# Reading an antibody's interface with glutaredoxin

The starting design is an antibody Fv that sits over a helical stretch of its target, a glutaredoxin from Betaproteobacteria. Every structure here is a model, and every gain, loss or tie is a computed estimate, with nothing measured.

Starting design: VH: QVQLVQSGGEVKKPGASVKVSCKASGYTFTNYVISWVRQAPGQGLEWMGWINLYSGTAKYAQKVQGRVSMTIDTHTSTANMELRSLRSDDTAVYYCAKYGKLISTSDSQGNTAVWGQGTTVTVSS VL: DVVMTQSPLSLPVTLGQPASISCRSSQSLLRSNGNNLLSWFQQRPGQSPRRLIYKGSTRDSGVPDRFSGSGSGTDFTLKISRVEAEDVGVYYCMQSRKSPATFGGGTKVEIK

Target: MTALPGRHLTLYSRAWCHLCEQMRDALEPLMREFGATLEVIDVDADPALVALYDELVPVLVCEGVELCHYRLDAERVRAALVRPRA

Here is the predicted structure of the unmutated complex.
Amino acid sequence: MTALPGRHLTLYSRAWCHLCEQMRDALEPLMREFGATLEVIDVDADPALVALYDELVPVLVCEGVELCHYRLDAERVRAALVRPRA
Amino acid sequence: QVQLVQSGGEVKKPGASVKVSCKASGYTFTNYVISWVRQAPGQGLEWMGWINLYSGTAKYAQKVQGRVSMTIDTHTSTANMELRSLRSDDTAVYYCAKYGKLISTSDSQGNTAVWGQGTTVTVSS
Amino acid sequence: DVVMTQSPLSLPVTLGQPASISCRSSQSLLRSNGNNLLSWFQQRPGQSPRRLIYKGSTRDSGVPDRFSGSGSGTDFTLKISRVEAEDVGVYYCMQSRKSPATFGGGTKVEIK
């Protein structure tokens, strides 16, 4: 059993997306506070992701569960980040 | 070194169902979506649908809507596609694929699209 | 559904020479963010498809720079600057701008 230092979040995003930029900016201090990592995925590079998330970006996900989309939900993100392991 | 390994070929009668499995092996944990695409003999590629491996959220092509189900088993990292009420024009090689292009990662294994080897389904009257 | 039309259907090529494959869509593939949601795939004989190009002109990881994509809106081109023996196969375009994603009919590239 391995203890991880922080959680990993995935942000489904696309280029030239103001809401995506705003969510990334709002995430930065939370990621720093919890020592978490953020993976940003370009949905336009993946036809399956375009079909699944097209009008919903930005979408923030942790371990397959959507935490929020469009605007950051800081309380839900904090709740996810205090659980260091699933 | 992610690989997608599919179940073996099948021969079915019209009206039957088929389930094709797609297991990820050599997999390091990452959040991704499995696509299903088919190719009839001598024909081009046709999209069937997508499923998110963790949430189980799926979208299906309208042509097969109502006849197809895509499911996941997270313990075995296996995606399954079931096609019901088979017709002769469902005869095809069925592929699963993962498009793991990520913006902010240097993991080359996660950035390369990966396709399964294909599963031949033959529907004979 | 968006109809994707490829030409030519068959393309005999000479080793070391350029080759060009056309793909036209029945609707614009250009998204408001400037991305053209058009991909190119190569399927070598007996193999699964391999993505070459996405977003109209971006090469996928590990794809040689002799492959290039161009075009916008409804007209797209895949070019191979110097054809090699390993380039034999069928090439498909695919749009992902509108659901469902749809493929072109394919262009078979053969060495003459």

Residues are numbered sequentially along each chain, not by an antibody scheme. Binder residues are marked heavy or light.

The light chain surrounds target D44 with N33, N35, L37 and K55, and reaches target P47 with M94 and S96. Heavy V33, W50 and Y99 cover target D46 through L49, while heavy Y54 rests against target E63 and G64. Each variant applies one or more swaps to the template, the best design so far.

## 1. What does light S96Y do?

Light S96Y is predicted to improve binding. In CDR-L3, the serine touches only target P47. Tyrosine keeps that contact, reaches target V50 and hydrogen-bonds to the backbone of target D44. Its ring plausibly covers nonpolar surface that serine cannot span. This variant becomes the template.

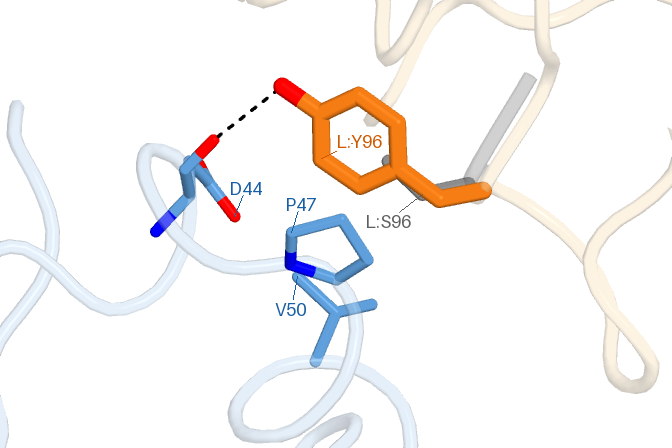
Light S96Y beside target D44, P47 and V50, with the old side chain gray, the new one orange and target residues blue. These views use one predicted model apiece and draw its polar contacts as dashes; the discussion ignores those that don't recur across predictions.

## 2. How does heavy I103H/light Y96K fare?

With heavy I103H/light Y96K, predicted binding is much weaker. The model cannot place the binder reliably, so new contacts are unknown. Heavy I103 has no steady hold on the target, whereas light Y96 meets target D44, P47 and V50. Losing the ring is the likelier cause, though the swaps are not separated. The template stays.

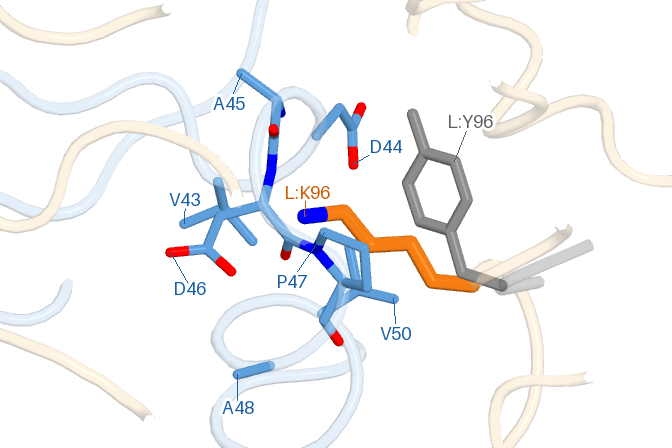
Light Y96K near target D44, P47 and V50, with the variant overlaid on the earlier pose.

## 3. What happens with light Y96L?

Light Y96L is strongly disfavored by the calculation, and the template keeps its tyrosine. Again no trustworthy pose emerges. Leucine is hydrophobic but lacks the flat ring and the hydroxyl, which suggests that nonpolar bulk alone does not suit this site.

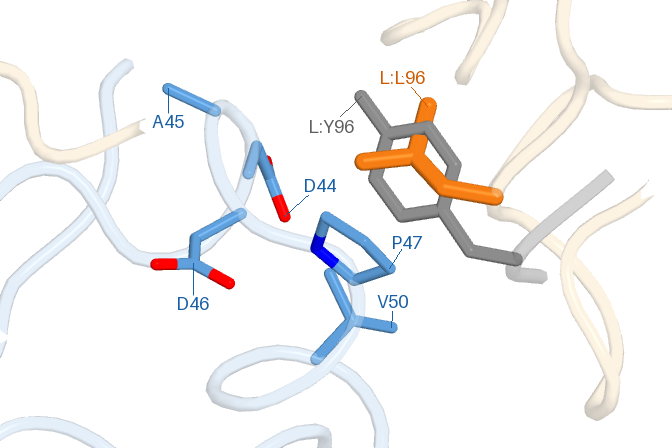
Light Y96L near target D44, P47 and V50.

## 4. What is the effect of heavy T30Y?

The predicted effect of heavy T30Y is neutral. This CDR-H1 threonine touches target H8 and E39 and hydrogen-bonds to the latter. Tyrosine only leans on E39, so the lost contacts appear to matter little. The swap is not kept.

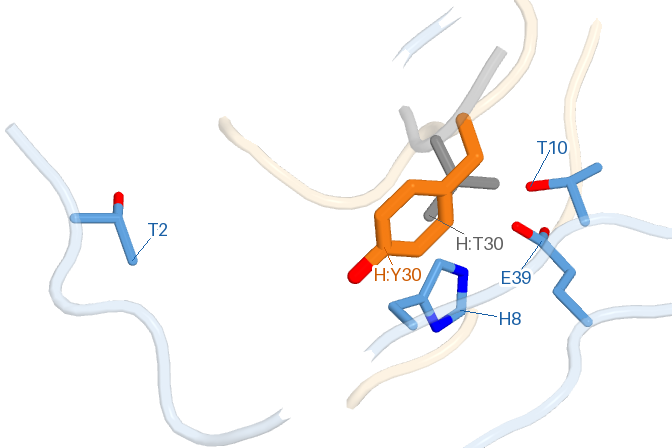
Heavy T30Y near target H8 and E39.

## 5. How does light Y54R compare?

Light Y54R is predicted to impair binding and is dropped. Both side chains at this framework position touch target A45, but the binder's pose shifts with arginine. The local contacts do not explain the loss.

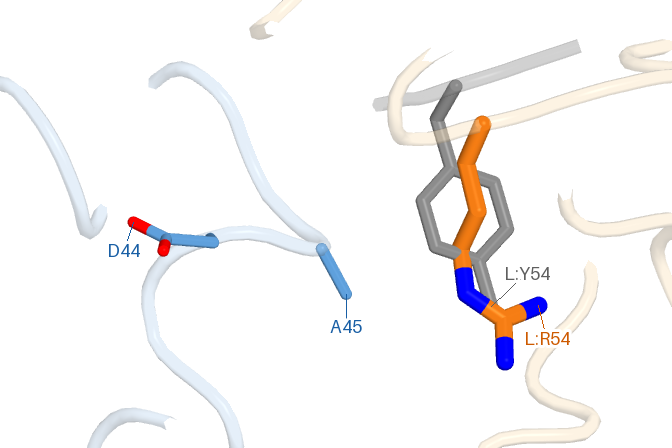
Light Y54R beside target D44 and A45.

## 6. What comes of heavy Y54F/light L37F?

Heavy Y54F/light L37F is predicted to diminish binding sharply. Each phenylalanine keeps its predecessor's partners: target E63 and G64 for heavy 54, and target D44 and V50 for light 37. However, the pose moves. Light R31 and N33 lose their packing against target R14, and light N33 loses its bond to the target A15 backbone. A bulkier light 37 may displace CDR-L1, but either swap could be responsible. Neither is kept.

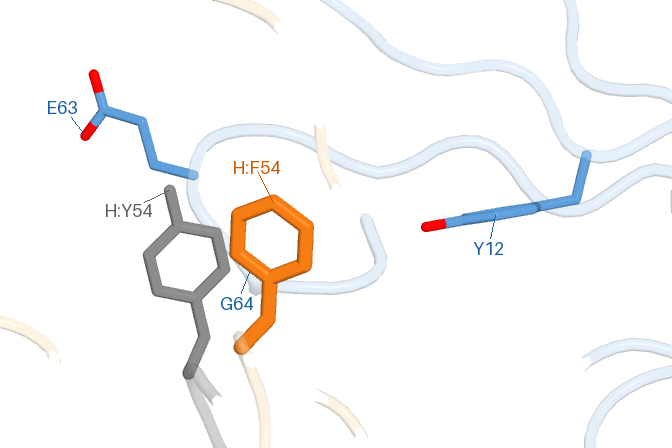
Heavy Y54F near target E63 and G64.

## 7. What does light M94I change?

Predicted binding is weaker with light M94I. Methionine reaches target P47, while isoleucine makes no steady target contact. The shorter, branched side chain probably falls short of the proline, and methionine stays.

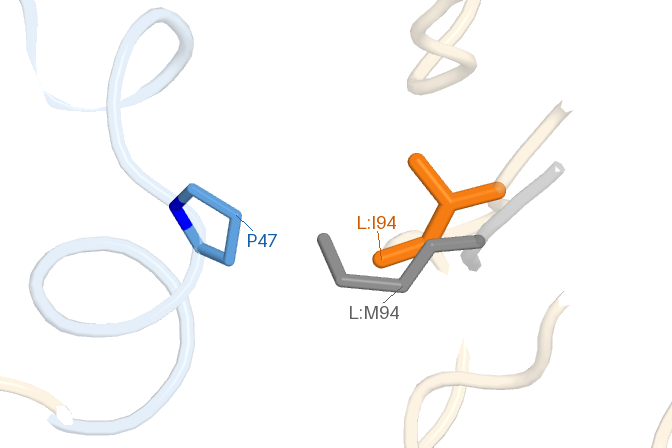
Light M94I beside target P47.

## 8. How does heavy W50M fare?

Heavy W50M leaves predicted binding about the same. In the template, this CDR-H2 tryptophan lies against target A48 and A51, and methionine retains only A48. The large ring seems dispensable, but the swap brings no gain and is not adopted.

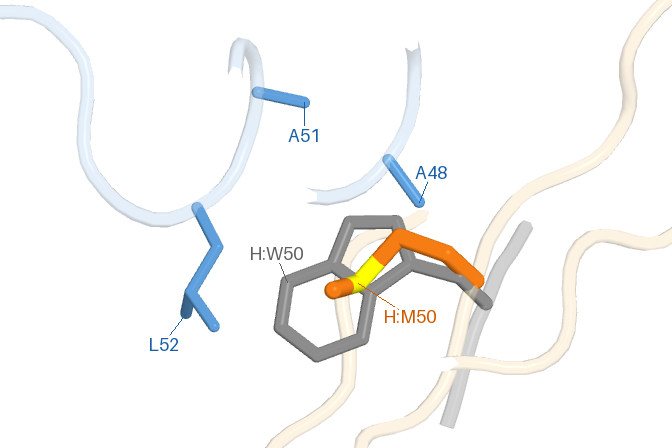
Heavy W50M near target A48, A51 and L52.

## 9. What happens with heavy N111Y?

Heavy N111Y is predicted to boost binding. The CDR-H3 asparagine only grazes target A45. Tyrosine settles against target D42 and A45 and hydrogen-bonds to the D42 backbone. As at light 96, the gain probably comes from pairing broader contact with a backbone bond. This variant is the new template.

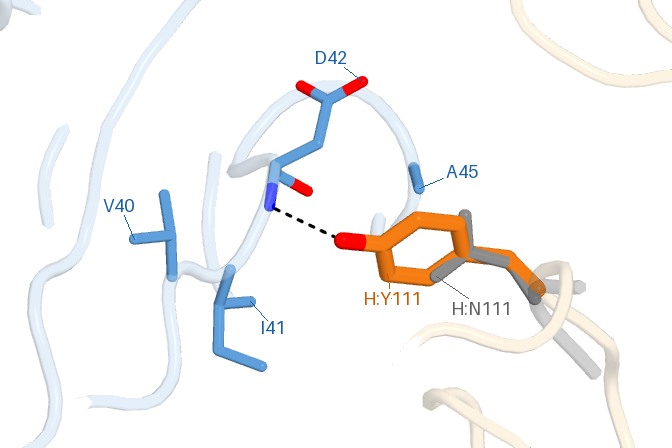
Heavy N111Y beside target D42 and A45.

## 10. What does heavy T30Y do on this template?

Heavy T30Y again has a neutral predicted effect. The threonine now has no steady target contact, and tyrosine merely brushes target T10 and E39. Heavy W50 gains contact with target A51, to no evident benefit. The template is unchanged.

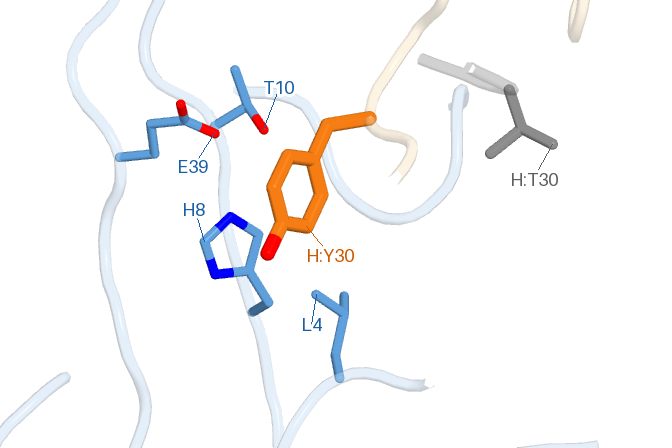
Heavy T30Y near target T10 and E39, with the old binder overlaid on the new pose.

## 11. What comes of heavy Y99R/light N33Y/light L37F?

The predicted effect of heavy Y99R/light N33Y/light L37F is strongly negative, and all are discarded. No dependable pose is found. In the template, heavy Y99 covers target D46 and P47, light N33 hydrogen-bonds to target A15 and D44, and light L37 touches target D44 and V50. Crowding around D44 is plausible, but no single swap can be blamed.

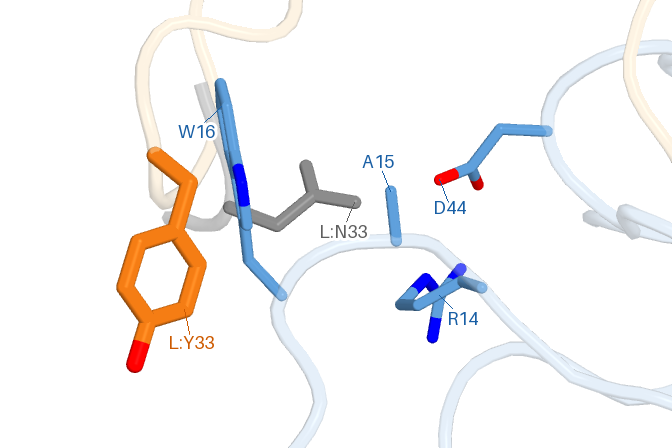
Light N33Y near target R14, A15 and D44.

## 12. How does heavy T30Y/W50V/Y54R compare?

Heavy T30Y/W50V/Y54R is favored by the calculation and becomes the template. Heavy Y30, replacing a threonine with no steady partner, lies against target I41 and hydrogen-bonds to target D46 and, through its own backbone, to target Y12. Heavy V50 keeps the tryptophan's contacts with target A48 and L52 and adds A51. Heavy R54 touches target E63 and G64, as tyrosine did.

Nearby, heavy Y32 gains target E63 and G64, and heavy V33 gains target L52. Heavy K101 loses its bond to the target V40 backbone, and light L37 loses target V50. The smaller valine may let the heavy chain settle closer. Since heavy T30Y alone is neutral and the others are untested alone, the credit belongs to the set.

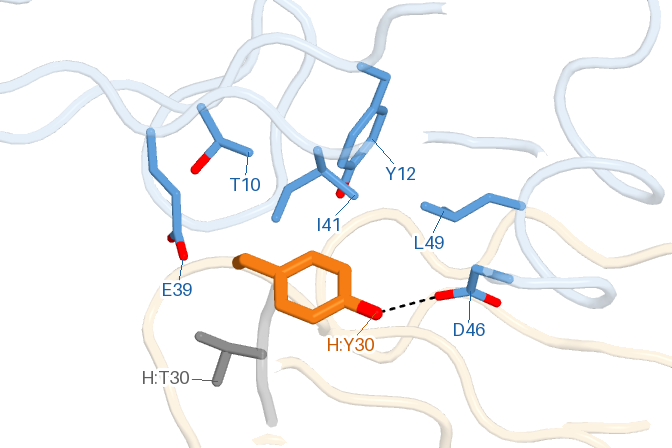
Heavy T30Y near target Y12, I41 and D46, with the old binder overlaid on the new pose.

## 13. What is the effect of light Y54F?

Predicted binding holds level with light Y54F. Phenylalanine touches target A45 as tyrosine does, although heavy Y111 loses contact with target I41. The hydroxyl appears unnecessary, but the template keeps it.

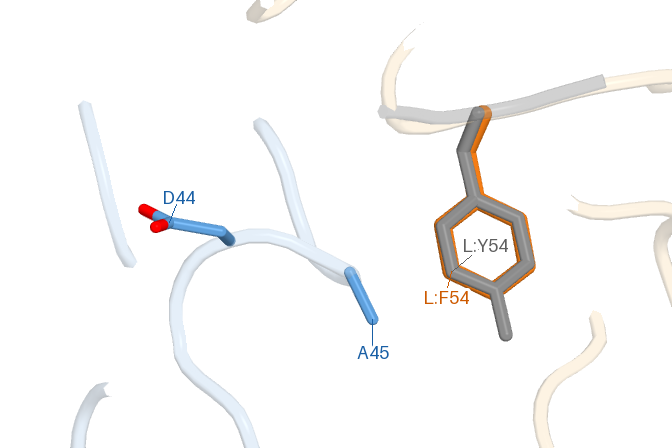
Light Y54F beside target D44 and A45.

## 14. What does light Y54K do?

Light Y54K makes little difference to predicted binding and is not kept. Lysine also touches target A45. Elsewhere, heavy Y30 reaches target H8, heavy N52 bonds to target Y53, and heavy K101 forms a salt bridge with target E39. In exchange, heavy Y30, Y99 and Y111 lose target D46, A48 and I41, respectively. Lysine's tolerance suggests that charge alone does not explain the arginine result, though the templates differ.

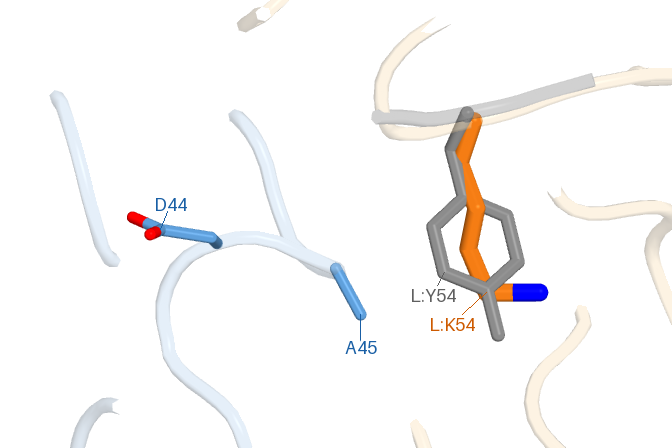
Light Y54K beside target D44 and A45.

## 15. How does heavy G26D/N52D fare?

Predicted binding is stronger with heavy G26D/N52D, and both swaps enter the template. Heavy 26 has no steady target contact before or after. At heavy 52, asparagine bonds to the target G64 backbone, whereas aspartate bonds to target Y53, whose hydroxyl is a good donor for a carboxylate. Light R31 gains a salt bridge with target D54 and light N33 touches target R14, while heavy Y32 loses target E63. Heavy N52D is the likelier contributor, but it is not tested alone.

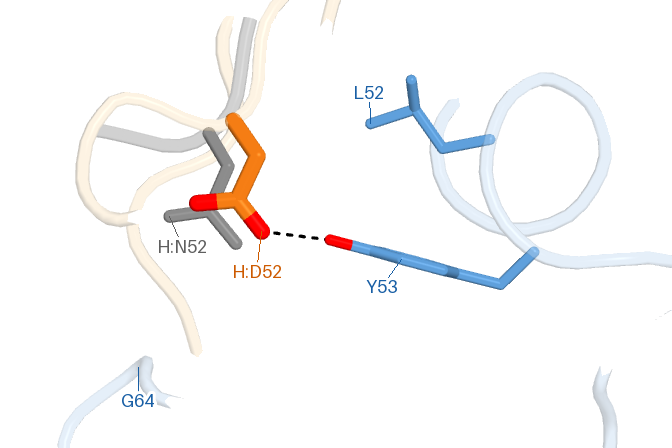
Heavy N52D near target Y53 and G64.

## 16. What happens with heavy Y30N/V50A?

Heavy Y30N/V50A is disfavored by the calculation, so the template stands. Asparagine still touches target I41 but bonds to target E39 instead of D46. Alanine keeps target A48 and loses L52. Heavy W47 gains target A51, but heavy K59 loses its bond to that residue's backbone and heavy Y99 loses target A48. Both smaller side chains may underfill their sites, and their effects cannot be separated.

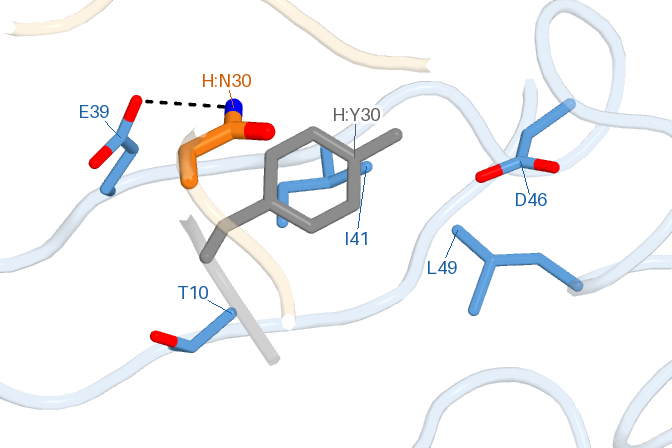
Heavy Y30N near target E39, I41 and D46.

## What this target wants from a binder

The best design is variant 15, carrying light S96Y and heavy G26D/T30Y/W50V/N52D/Y54R/N111Y. Its predicted binding is much stronger than the starting design's, and its interface is modelled with confidence.

Final design: VH: QVQLVQSGGEVKKPGASVKVSCKASDYTFYNYVISWVRQAPGQGLEWMGVIDLRSGTAKYAQKVQGRVSMTIDTHTSTANMELRSLRSDDTAVYYCAKYGKLISTSDSQGYTAVWGQGTTVTVSS VL: DVVMTQSPLSLPVTLGQPASISCRSSQSLLRSNGNNLLSWFQQRPGQSPRRLIYKGSTRDSGVPDRFSGSGSGTDFTLKISRVEAEDVGVYYCMQYRKSPATFGGGTKVEIK

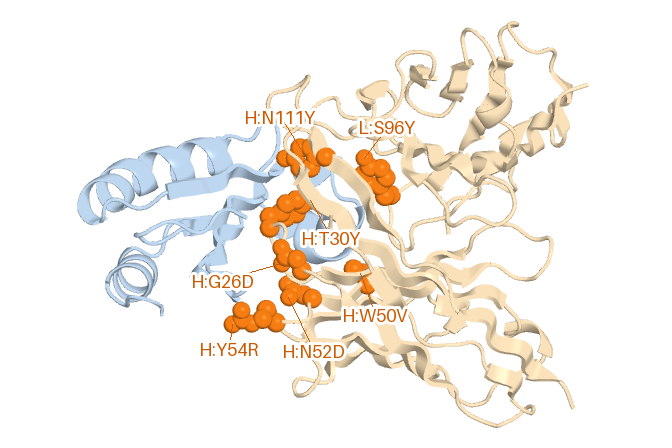
The final complex, with the target pale blue, the binder pale orange and side chains that differ from the start as orange spheres.

The predictions center on target D42 through L52. They most clearly favor tyrosines at light 96 and heavy 111, each combining packing with a bond to the target backbone, and a long methionine at light 94 to reach target P47.

They also favor keeping the surrounding contacts: light N33, N35 and L37 around target D44, light K55 paired with target D42, and heavy Y99 over target D46 through A48. With support only from combined swaps, they favor tyrosine at heavy 30, valine at heavy 50, aspartate at heavy 52 and arginine at heavy 54. Light 54 is more permissive, accepting tyrosine, phenylalanine or lysine.

The predictions argue against leucine at light 96, isoleucine at light 94 and arginine at light 54. They also advise caution with lysine at light 96, aromatic rings at light 33 or 37, arginine at heavy 99, and shrinking heavy Y30 and V50 together, all of which appear only in disfavored combinations.